The nanobody covered a largely helical surface of 7,8-dihydroneopterin aldolase from Dinghuibacter, where alanines and leucines lay among histidines and acidic residues. Its CDR3 lay across the helices, with CDR2 and part of the framework alongside.

Target sequence: MTIHLENLRFYGYHGLYVHEQKLGAWFELDVSLEWPDPDRPIRHLHETVNYVAVYDLVKARMALPEELLETLAMEMAHLLKDHFPQLSGVGIRVTKINPPLLNFQGTVAVEYRKSF

Starting nanobody: EVQLVESGGGLVQPGGSLRLSCAASGVTGSVVASGWFRQAPGKGREFVATHKRFRSRDRTNYADSVKGRFTISRDNAGNSVYLQMNSLRAEDTAVYYCLFIILPSNYNATDFEYWGQGTQVTVSS

All structures and effects on binding were computational predictions, and none was measured. Residues are numbered sequentially along each chain rather than by an antibody scheme. All mutations were made in the nanobody, on the running best, initially the starting design.

## Variant 1

T50->M/K52->N/N108->P replaced T50, which rested against target L64; K52, which met target R61 and L64 and formed a salt bridge with E66; and N108, which grazed target L45 and N50. The mutant was predicted to bind far less avidly than the running best. It could not be placed reliably on the target, so no contacts explained the loss.

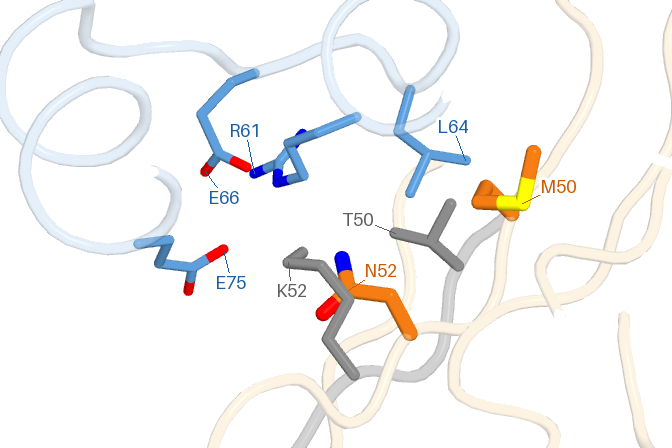
K52->N and T50->M near target R61, L64, E66 and E75, with old side chains gray, new ones orange and target residues blue. These views use one predicted model apiece and draw its polar contacts as dashes; the discussion ignores those that don't recur across predictions.

## Variant 2

K52->R/N108->D/F112->H altered the same lysine and asparagine, plus F112, which nestled among target A53, D56, L57 and H83. The modelled interaction lost much strength against the running best. R52 paired with target E66 and E75, and D108 made a backbone hydrogen bond to target N50. H112 hydrogen-bonded to target H83 but left D56. These polar contacts perhaps could not replace the phenyl ring's packing.

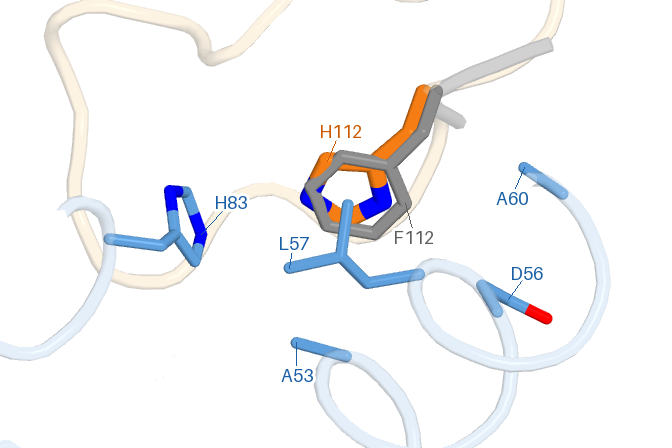
F112->H beside target A53, D56, L57, A60 and H83.

## Variant 3

F112->H alone changed the ring lying against target A53, D56, L57 and H83. Predicted recognition was poorer than in the running best. H112 again bonded to target H83 and lost D56, suggesting that a smaller, polar ring suited this site less well. The milder loss implied that the other mutations in variant 2 had added harm.

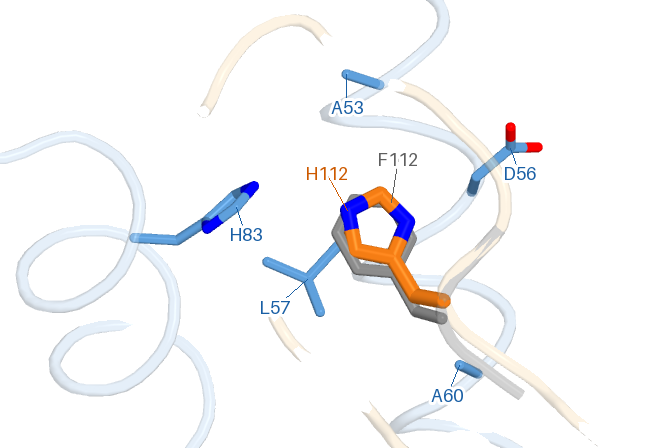
F112->H among target A53, D56, L57, A60 and H83.

## Variant 4

N106->D placed a negative charge on a CDR3 residue that only brushed target H83. It was computed to be binding-neutral. D106 remained just as peripheral, which probably explained the tolerance.

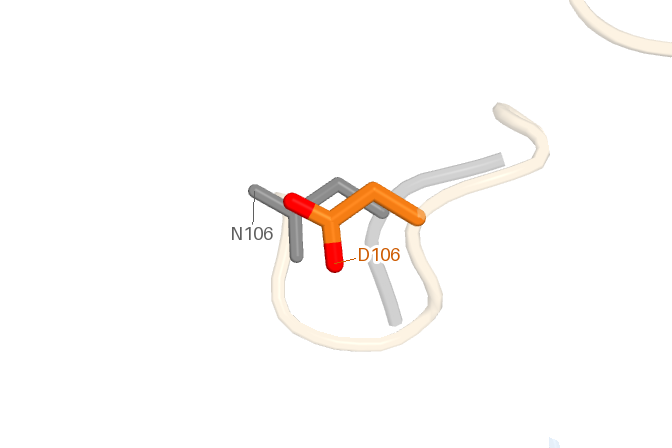
N106->D, with no target residue close enough to draw.

## Variant 5

I101->V/P104->S/T110->S trimmed three CDR3 residues: I101 touched target A60 and L64, P104 target H83, and T110 target V52 and A53. The complex was expected to form less readily. V101 retained only target A60, both serines made marginal contact, and framework F37 lost target L64. Reduced nonpolar packing was a plausible cause, though no single mutation could be blamed.

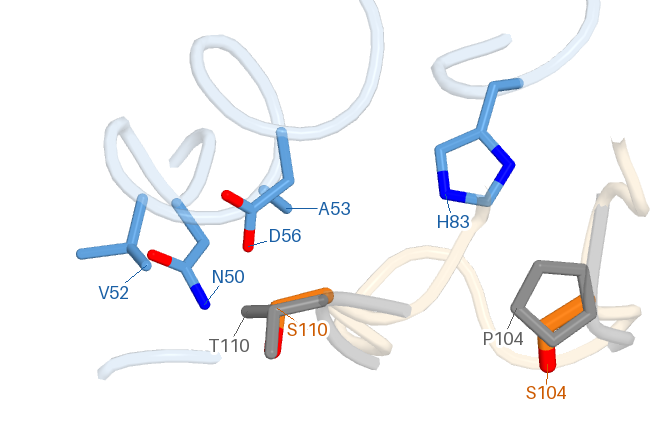
T110->S and P104->S near target N50, V52, A53, D56 and H83.

## Variant 6

I101->V/Y107->L/N108->D changed the isoleucine over target A60 and L64, the tyrosine on target P85, and the asparagine near target L45 and N50. This made for a worse predicted binder. V101 and D108 kept their partners, and L107 shifted to target H83. Binder F37 again lost target L64, hinting at looser packing around that leucine.

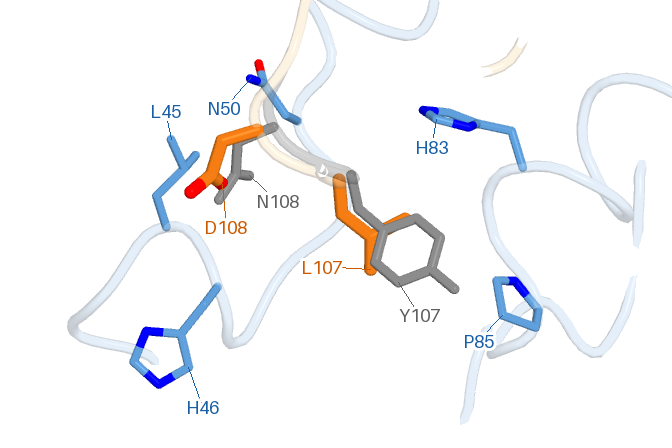
Y107->L and N108->D near target L45, H46, N50, H83 and P85.

## Variant 7

F112->L put a branched aliphatic side chain where the ring met target A53, D56, L57 and H83. The mutant was predicted to bind much less avidly than the running best. L112 reached target A60 but left A53 and H83, while binder V32, F37 and L103 lost contacts with target leucines. Hydrophobicity alone seemed insufficient here without the broad, flat phenyl ring.

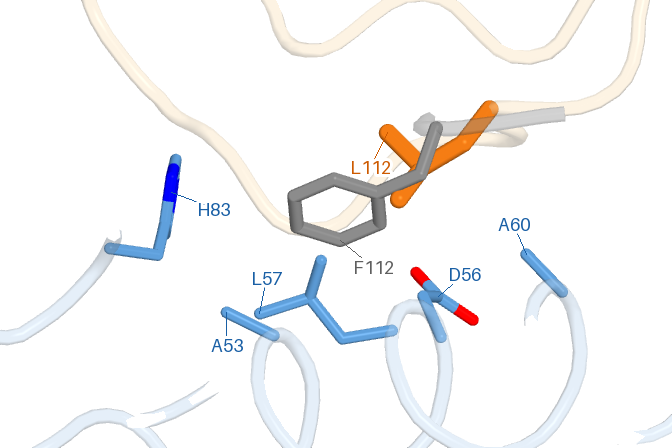
F112->L among target A53, D56, L57, A60 and H83.

## Variant 8

F54->L replaced a CDR2 ring resting on target E75 and H78. The modelled interaction kept roughly the strength of the running best. L54 still lay against target E75, so the ring's contact with H78 appeared dispensable.

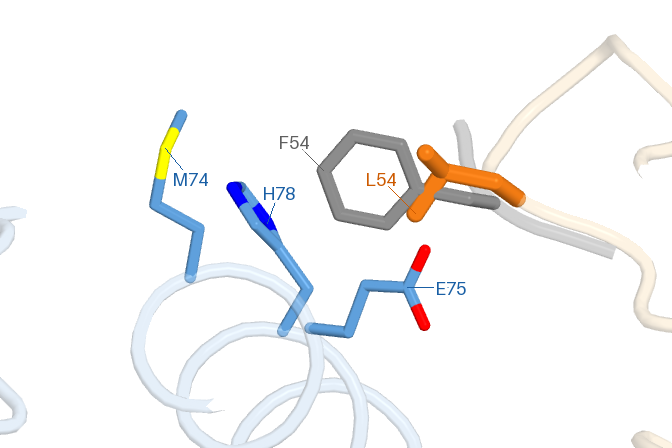
F54->L beside target M74, E75 and H78.

## Variant 9

R57->S/I101->V/N106->D changed an arginine without a stable partner, the isoleucine on target A60 and L64, and the asparagine skimming target H83. Computed recognition was poorer than in the running best. The mutated positions kept their contact patterns, but binder F37 parted from target L64, as in both earlier V101 variants. That made the shorter valine a likely contributor, although it was not tested alone.

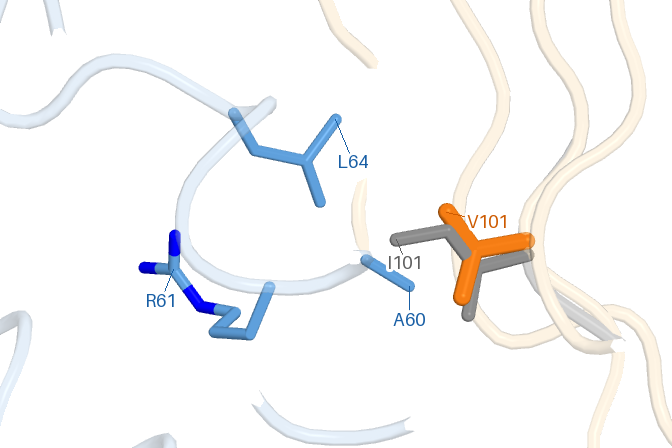
I101->V beside target A60, R61 and L64.

## Variant 10

F54->K/R59->K/N108->S replaced the ring on target E75 and H78, an arginine salt-bridged to target E66 and E75, and the asparagine near target L45 and N50. The combination was a predicted loss for binding. Neither lysine held a partner, and binder R55 and N61 lost hydrogen bonds to target H78 and P65, respectively. Removing nonpolar bulk at position 54 may have helped loosen CDR2.

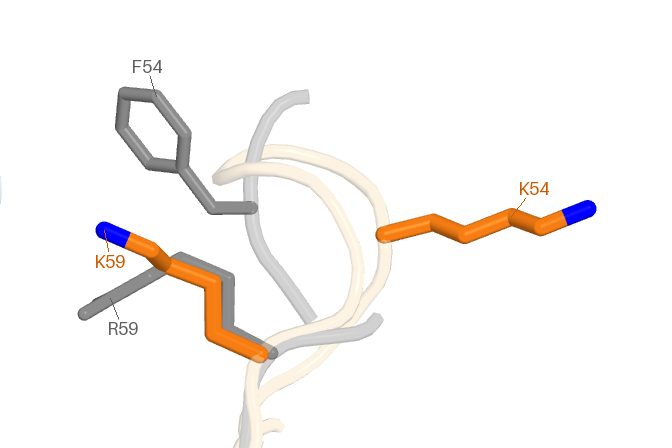
F54->K and R59->K, with the old binder laid onto the new pose and no target residue close enough to draw.

## Variant 11

Y107->L alone removed the ring lying on target P85. The complex was expected to form about as readily as before. L107 settled against target H83, perhaps trading one contact for a comparable one. This pointed to the other mutations as the trouble in variant 6.

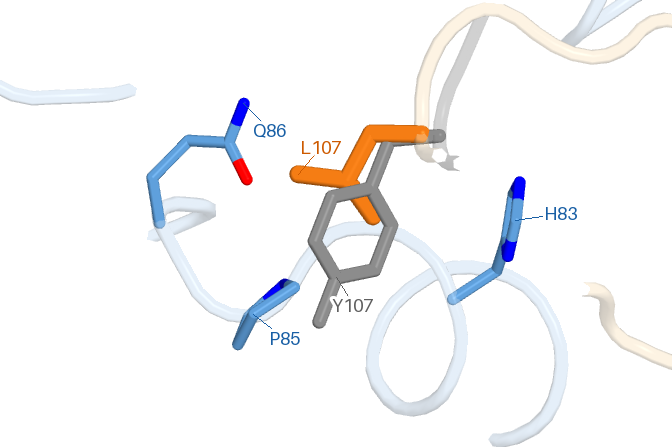
Y107->L near target H83, P85 and Q86.

## Variant 12

F54->Y/L99->F/Y107->Q changed the ring on target E75 and H78, a leucine scarcely reaching target L64, and the tyrosine on target P85. It made for a better predicted binder and became the running best. Y54 kept the same partners, F99 pressed against target L64, and Q107 met target F84 and hydrogen-bonded to Q86. Binder P104 and N108 gained hydrogen bonds to target H83 and N50, while R55 lost its bond to target H78. Fuller cover of the leucine and new polar contacts could both have helped, but their shares were unresolved.

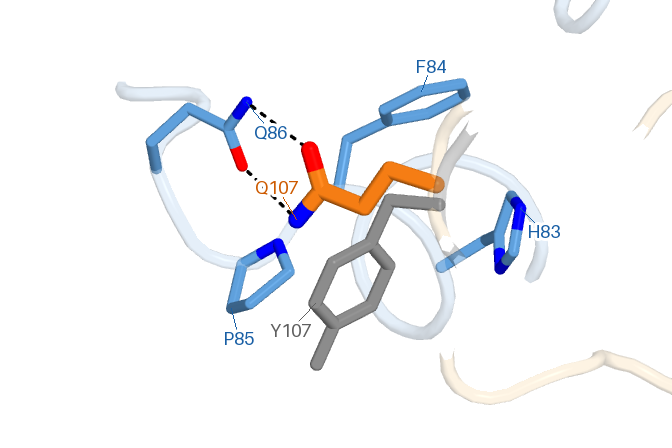
Y107->Q near target H83, F84, P85 and Q86.

## Variant 13

E113->L, made on this new background, replaced a glutamate lying against target A60. The mutant was predicted to bind more avidly and was carried forward as the running best. L113 touched the same alanine, and binder Q107 gained a hydrogen bond to the backbone of target H83. Leucine probably suited the alanine's methyl group better than a charged side chain, which is costly to shield from water.

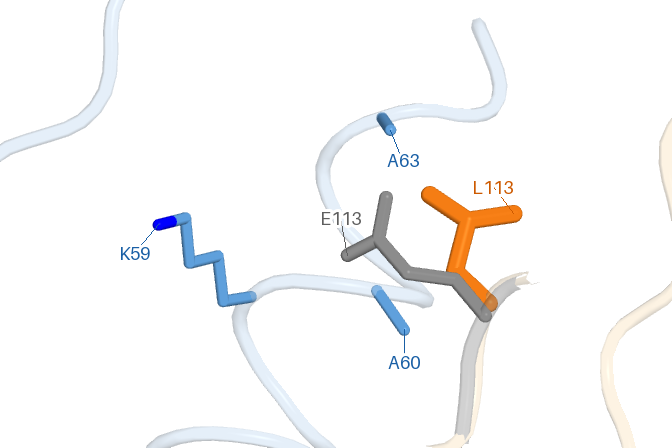
E113->L beside target K59, A60 and A63.

## Variant 14

R55->Y/I101->Y/Q107->Y put tyrosines where R55 touched target H78, I101 met target A60 and L64, and Q107 engaged target H83, F84 and Q86. The modelled interaction lost strength against the running best. Y55 and Y101 spread over more of the target, but Y107 lacked the glutamine's hydrogen bonds, and binder N108 lost target L45 and N50. The added bulk apparently did not repay those losses.

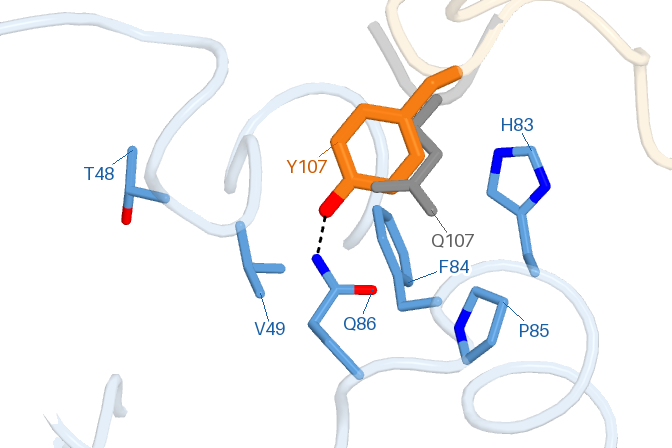
Q107->Y near target H83, F84, P85 and Q86.

## Variant 15

T50->V exchanged a hydroxyl for a methyl on a residue that now only grazed target L64. Predicted recognition was about equal to that of the running best, which was retained. V50 made similarly faint contact, consistent with its similar size.

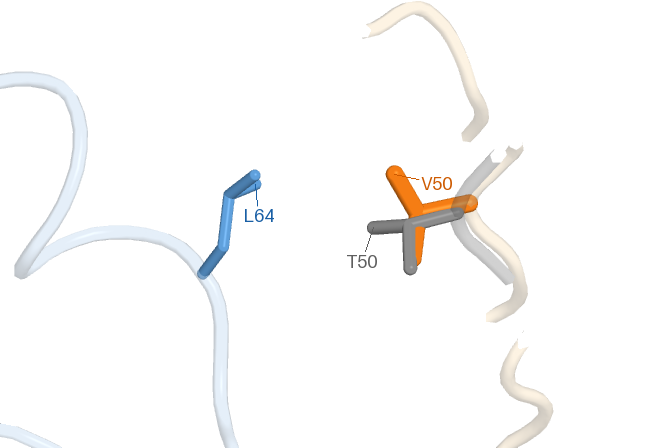
T50->V beside target L64.

## Variant 16

R59->K replaced the arginine salt-bridged to target E75. It was essentially binding-neutral in the prediction and was not adopted. K59 found no lasting partner, suggesting that this bridge contributed little.

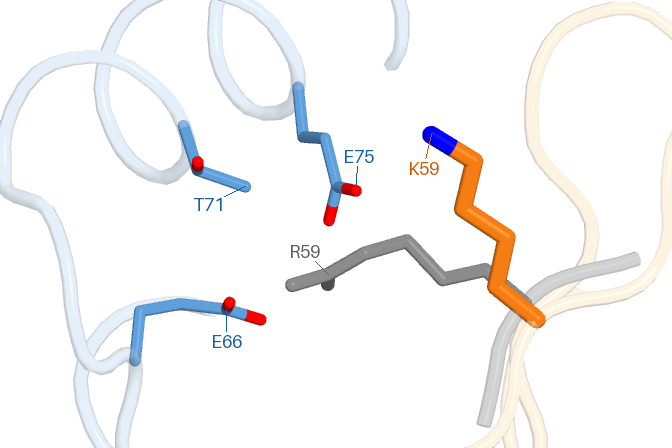
R59->K near target E66, T71 and E75.

## What the predictions favored

The best design overall was variant 13, which carried F54->Y/L99->F/Y107->Q/E113->L. It had a confidently modelled interface and was predicted to bind better than the starting design.

Final nanobody: EVQLVESGGGLVQPGGSLRLSCAASGVTGSVVASGWFRQAPGKGREFVATHKRYRSRDRTNYADSVKGRFTISRDNAGNSVYLQMNSLRAEDTAVYYCFFIILPSNQNATDFLYWGQGTQVTVSS

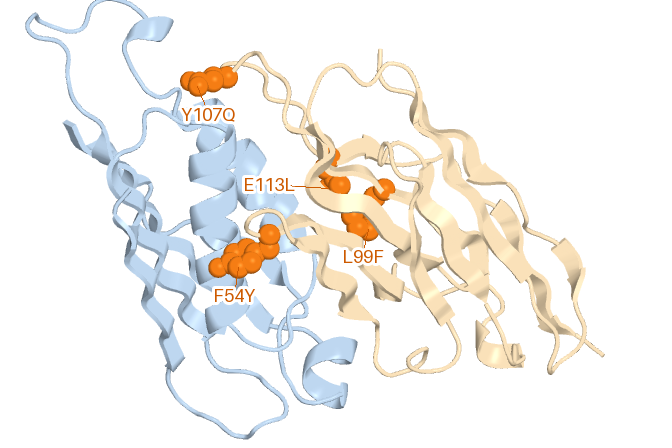
The final complex, with the target pale blue, the binder pale orange and the mutated side chains as orange spheres.

The predictions favored nonpolar CDR3 packing along the target surface from A53 to L64. The clearest preferences in the binder were phenylalanine over histidine or leucine at 112, and leucine over glutamate at 113. Isoleucine at 101, phenylalanine at 99 and a hydrogen-bonding glutamine at 107 were supported only by combined mutations. Binder position 54 accepted aromatic or aliphatic side chains, while 50, 59 and 106 tolerated conservative changes. Besides replacing F112, the changes to avoid were combinations that shrank or enlarged I101, altered K52 and N108 together, or placed lysine at 54.